Scientist: The target is a DUF3509 domain-containing protein from Pseudomonas, with this sequence: MSTDVSAPVLTYMKSQFLPLGFQVLEESEKGFAVRIFNQQSGITILEARRNSSPYQMSQAEAQVWVTGIKREIDNQFDIRRKNSLAKV

The starting design is a 92-residue minibinder: SNLYLGNGPPLPESELDRLVRMVKDMSEAELVAYVMSIKDANDALLMVDGMKQALEYAKRKGVSKKLIKKIKRILGVIQRRAKELEEEEKRQ

Where does it sit?

Colleague: It is modelled against the target's strands and loop from R35 to I45 and the helix carrying F77, R80 and R81, with its N-terminal loop reaching further along the surface. Every structure and outcome here comes from computation, with nothing measured in an assay. Each round makes swaps in the best binder so far, the reference.

Scientist: Binder E15, in helix 1, forms a salt bridge with target R35 and hydrogen bonds with target T44, including its backbone. Would you expect E15→D to destabilise the complex?

Colleague: No, the complex is likely stabilised, and this becomes the reference. Aspartate keeps those partners, but the pose shifts: binder P12 meets target T44 and binder Y34 bonds to the backbone of target Q40, while binder E86 loses target R81. The shorter acid may draw the binder into a better fit.

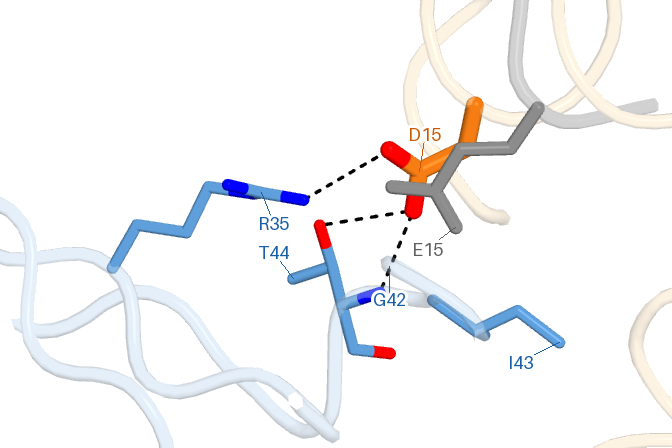
Binder E15→D, with the old side chain gray, the new one orange, and target R35, G42, I43 and T44 blue. Throughout, dashed lines are the polar contacts of just the one model drawn; the text follows the consensus of the predictions, so the two can differ.

Scientist: In helix 3, binder N42 rests on target F77 and hydrogen-bonds to target R81, while binder D49 pairs with target R80. Is N42→V with D49→T bad news for binding?

Colleague: Yes, very bad news in the prediction, which no longer places the binder reliably. Losing polar links to both arginines could explain it, though neither swap can be blamed alone.

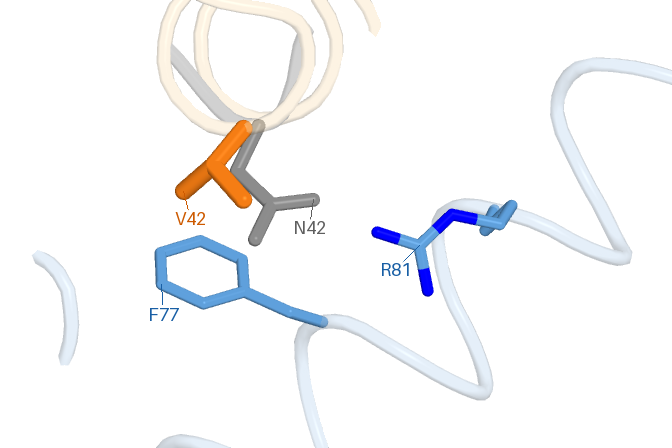
Binder N42→V beside target F77 and R81.

Scientist: I'm thinking about D15→L with L19→Y in helix 1. Binder D15 holds target R35 and T44, and binder L19 lies against target I43. Worth it?

Colleague: Probably not; binding is predicted to fall sharply, and no dependable pose emerges. Leucine cannot replace the acid's polar bonds, and tyrosine may be too bulky beside I43.

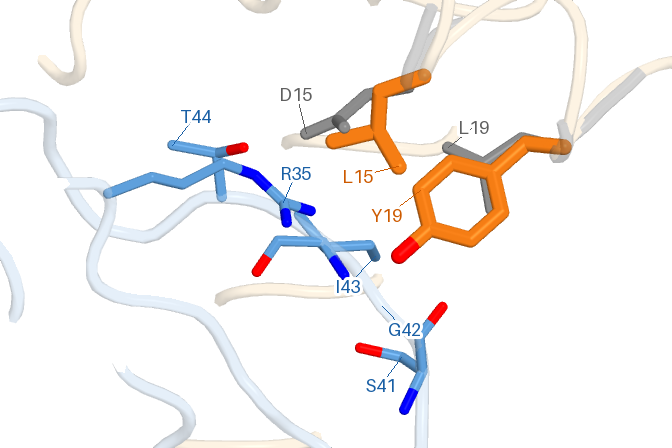
Binder D15→L and L19→Y, overlaid on the reference pose, near target R35, I43 and T44.

Scientist: Would L19→H alone, changing that contact with target I43, destabilise the complex?

Colleague: Yes, it is likely destabilised severely, with the binder's placement left uncertain. A polar ring is probably a poor substitute for leucine against a hydrophobic isoleucine.

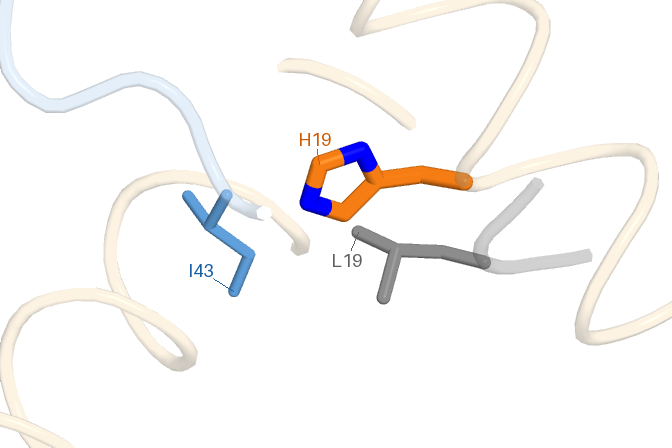
Binder L19→H next to target I43.

Scientist: In helix 3, binder D43 hydrogen-bonds to target N38, and binder L46 nestles among target N38, I43, I45 and F77. Is D43→S with L46→M bad news?

Colleague: Yes, a large loss of binding is predicted. Both new residues keep the old partners, but the pose moves, trading contacts elsewhere. The contacts don't readily explain so large a drop; either the lost charge or methionine's different shape could contribute.

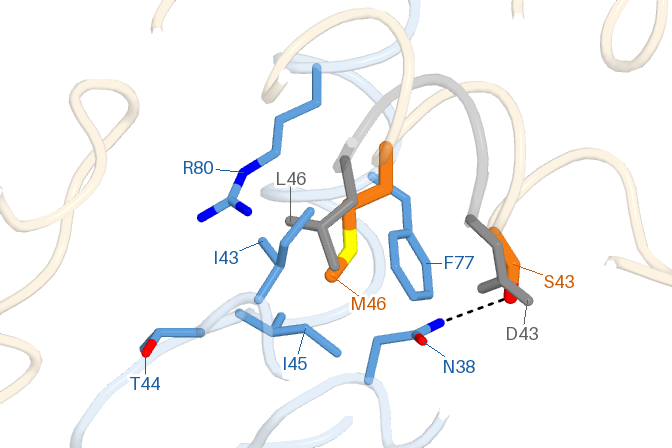
Binder D43→S and L46→M among target N38, I43, I45 and F77.

Scientist: What about N42→D, where the binder's asparagine meets target F77 and R81? Worth it?

Colleague: Not for binding; little change is expected, so the reference keeps asparagine. Aspartate stays against F77 and turns the hydrogen bond with R81 into a salt bridge. The cost of stripping water from a charge may cancel the added attraction.

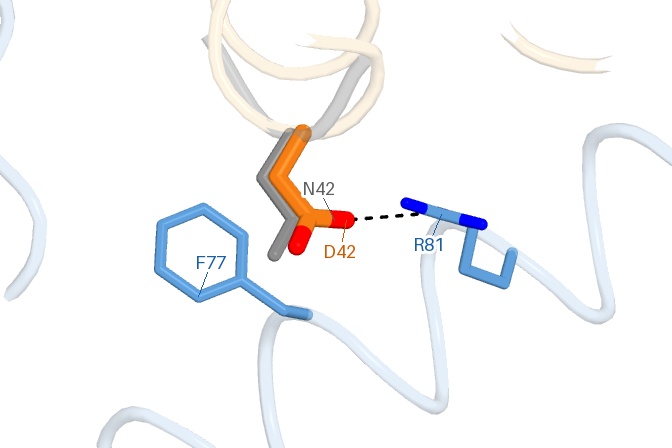
Binder N42→D with target F77 and R81.

Scientist: Binder K83, in helix 4, hydrogen-bonds to the backbone of target S84. Would you expect K83→I to destabilise the complex?

Colleague: No, stability likely stays about the same, and the swap isn't kept. Isoleucine leans on target L85, and binder E86 replaces binder E89 as the partner of target R81. It looks like an even exchange.

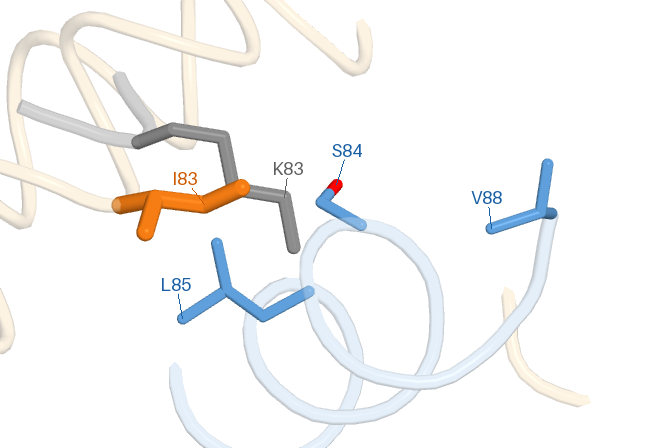
Binder K83→I near target S84, L85 and V88.

Scientist: In the binder's N-terminal loop, N7 hydrogen-bonds to target N83, and L11 covers target I43 and T44. Is N7→Q with L11→S bad news?

Colleague: Yes, predicted binding weakens. Glutamine only grazes target Q76, I79 and N83, and serine finds no lasting partner. Uncovering hydrophobic I43 is a plausible cost, but the two swaps aren't separated.

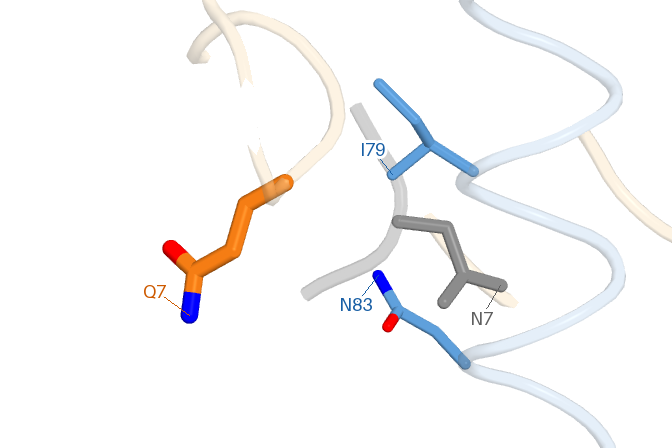
Binder N7→Q by target I79 and N83, with the reference overlaid on the new pose.

Scientist: Consider L46→Y with K83→L. Binder L46 sits in the pocket of target N38, I43, I45 and F77, and binder K83 bonds to target S84. Worth it?

Colleague: Probably not; computed binding drops steeply, with no trustworthy pose. Since position 83 tolerates the similar isoleucine, I suspect tyrosine crowds the pocket, though that remains an inference.

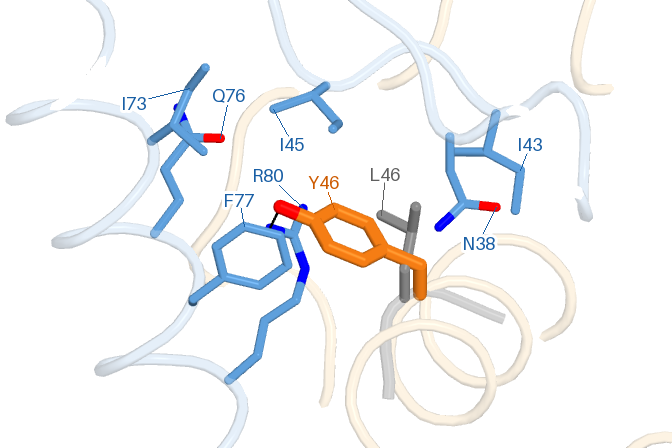
Binder L46→Y amid target N38, I43, I45, F77 and their neighbours.

Scientist: Binder D49 has its salt bridge to target R80, and binder E86, in helix 4, hydrogen-bonds to target S84. Would D49→H with E86→Y destabilise the complex?

Colleague: Yes, it is likely destabilised. Histidine lies against R80 without the salt bridge, and tyrosine settles on target R81 and L85. The new packing may not repay the polar bonds given up.

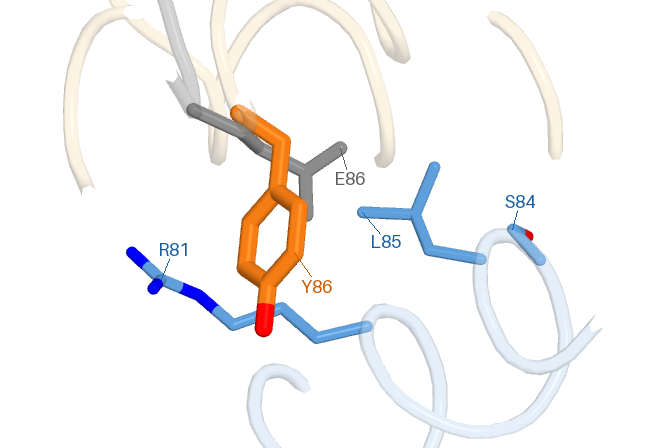
Binder E86→Y alongside target R81, S84 and L85.

Scientist: Is D15→S with D49→E bad news? The first aspartate holds target R35 and T44, the second target R80.

Colleague: Yes, predicted binding is far weaker, and the binder's position is unresolved. Serine removes one charge, while glutamate keeps the other but extends its reach. Either could upset an arginine pairing.

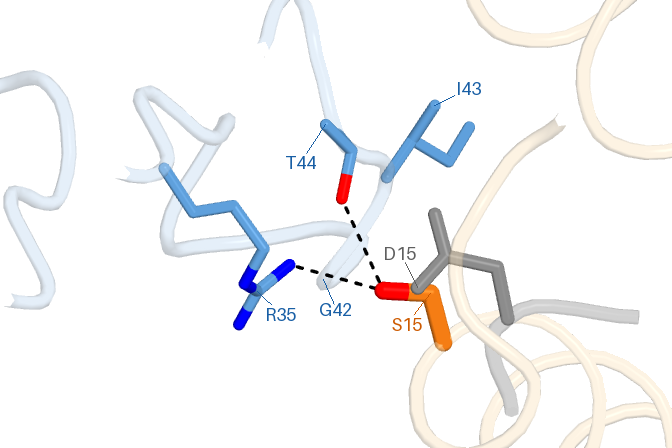
Binder D15→S facing target R35, G42, I43 and T44.

Scientist: Binder R18, in helix 1, touches target G42 and bonds to its backbone, but also sits near the like charge of target R35. Is R18→Q worth it?

Colleague: Probably not; binding is predicted to fall. Glutamine bonds to the backbone of target S41 instead, and the links from binder Y34 to target Q40 and binder E89 to target R81 disappear. Arginine's fit against the loop seems to outweigh any repulsion.

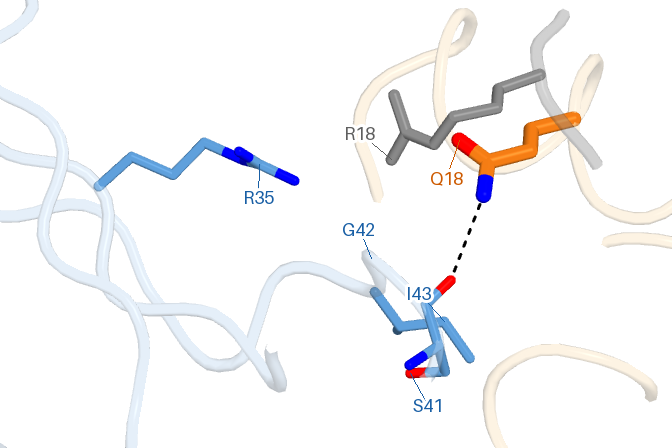
Binder R18→Q near target R35, S41, G42 and I43.

Scientist: Would N42→D with L46→W destabilise the complex? Binder N42 contacts target F77 and R81, and binder L46 fills the pocket beside F77.

Colleague: Yes, likely by a wide margin. Aspartate again pairs with R81. Tryptophan loses target N38, reaches target Q76 and R80 and bonds to the backbone of target T44, and the pose shifts. As N42→D alone is about neutral, tryptophan is the probable cause: its bulk may push the binder out of register despite the added contacts.

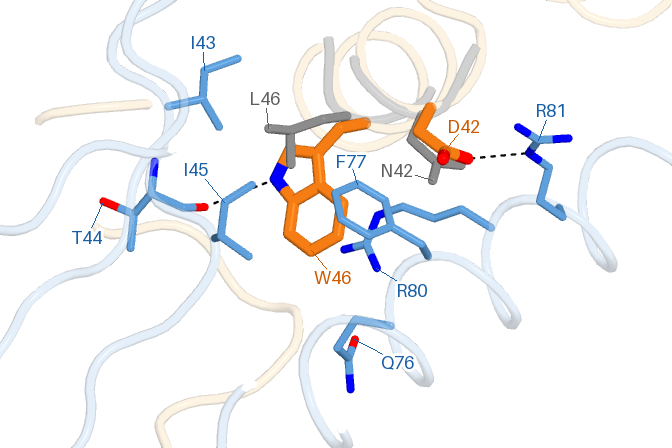
Binder N42→D and L46→W with target I43, I45, F77, R80 and R81.

Scientist: Is D15→A on its own bad news, at the binder's link to target R35 and T44?

Colleague: Yes, very bad news for predicted binding, and no clear pose remains. Alanine adds no bulk, so the loss probably reflects the missing salt bridge and hydrogen bonds.

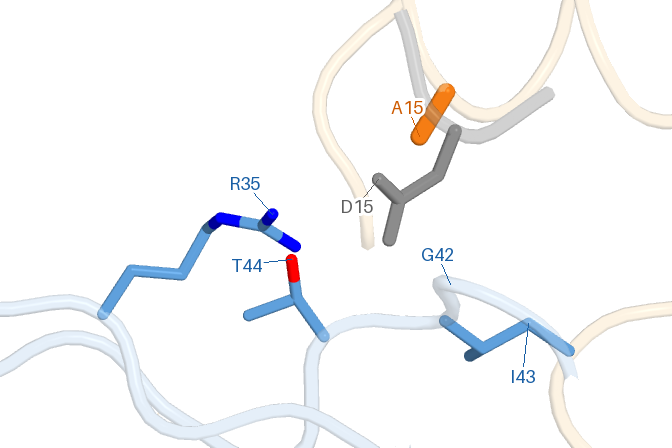
Binder D15→A opposite target R35, G42, I43 and T44.

Scientist: I'm thinking about N7→E with M47→L. Binder N7 bonds to target N83, and binder M47, in helix 3, touches target I43. Worth it?

Colleague: Probably, yes. A gain in binding is predicted, and both swaps join D15 in the reference. Leucine stays on I43, while glutamate only brushes N83 and binder G6 loses its backbone bond to that residue. The contacts don't explain the gain. Leucine might fit more snugly, or glutamate might suit the positively charged target helix, but neither is isolated.

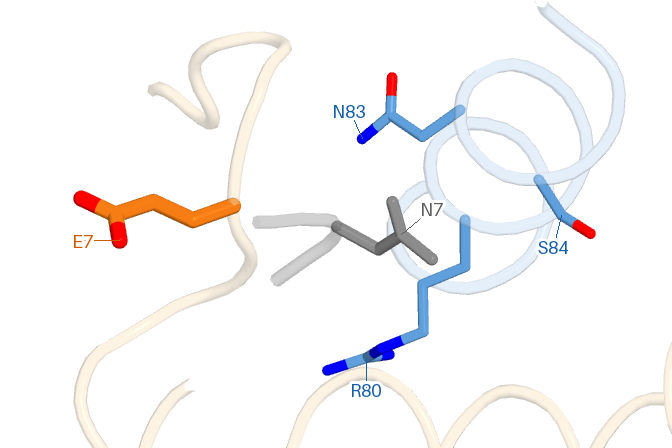
Binder N7→E near target R80, N83 and S84.

Scientist: In this reference, binder K83 has no consistent contact with the target. Would you expect K83→R to destabilise the complex?

Colleague: No, stability is likely much the same, and lysine stays. Arginine finds no regular partner either, which fits a position that contributes little.

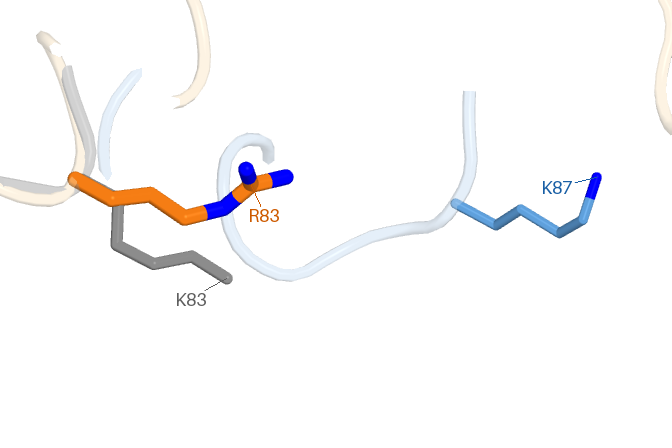
Binder K83→R with target K87.

Scientist: Binder D15 still bonds to target R35 and T44. Is D15→Y bad news?

Colleague: Yes, modelled binding falls a long way, and the binder cannot be placed with confidence. Like leucine, serine and alanine, tyrosine lacks the carboxylate this spot appears to need.

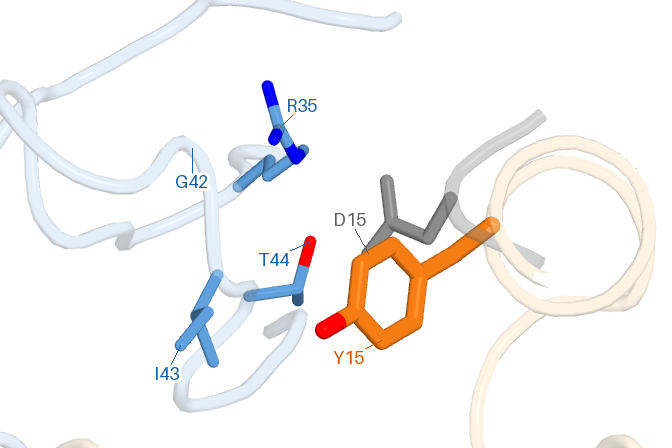
Binder D15→Y beside target R35, G42, I43 and T44.

Scientist: Binder G8, in the N-terminal loop, only skims target R80. Is G8→L worth it?

Colleague: Probably, yes. Binding is predicted to improve, and this becomes the reference. Leucine lies across target Q76, I79 and R80. It probably covers the isoleucine and the nonpolar stretches of its neighbours, which glycine has no side chain to reach.

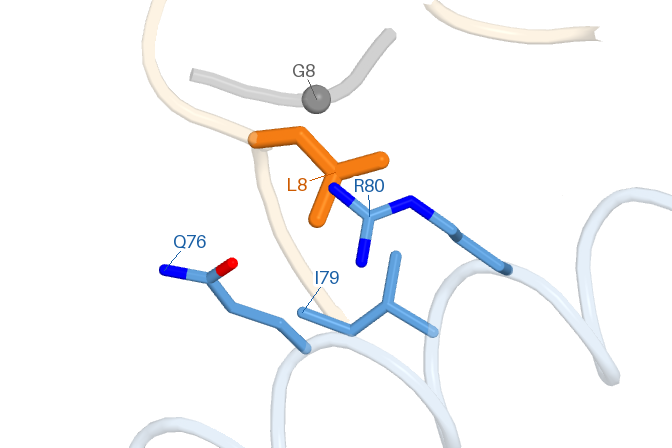
Binder G8→L against target Q76, I79 and R80.

Scientist: Which design comes out best overall?

Colleague: The one carrying E15→D, N7→E, M47→L and G8→L. It is predicted to bind far better than the start, with a confidently modelled interface. Its sequence is: SNLYLGELPPLPESDLDRLVRMVKDMSEAELVAYVMSIKDANDALLLVDGMKQALEYAKRKGVSKKLIKKIKRILGVIQRRAKELEEEEKRQ

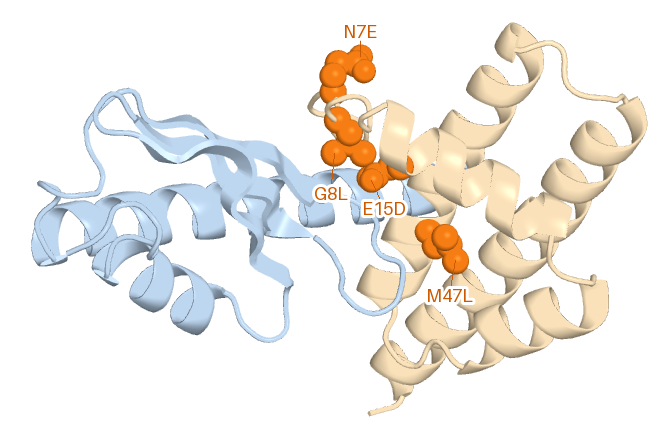
The whole final complex, with the target pale blue, the binder pale orange, and side chains that differ from the start as orange spheres.

Scientist: So what does this target want from a binder?

Colleague: The predictions favor a short acid at binder position 15, facing target R35 and T44. Aspartate beats glutamate, and every variant without an acid there fares far worse.

They also favor aliphatic side chains around target I43, supplied by leucines at binder positions 11, 19, 46 and 47, with 46 reaching target I45 and F77 too. The evidence is most direct at 19, since the others change only in pairs. Another leucine, at 8, adds packing on the target helix.

Around that core, they favor keeping binder R18 against target G42 and, less certainly, binder D43 at target N38 and binder D49 at target R80. Binder position 42 accepts asparagine or aspartate, and 83 accepts lysine, arginine or isoleucine. The changes to avoid are removing the acid at 15, putting rings at 19 or 46, and probably shrinking 11 to a small polar residue.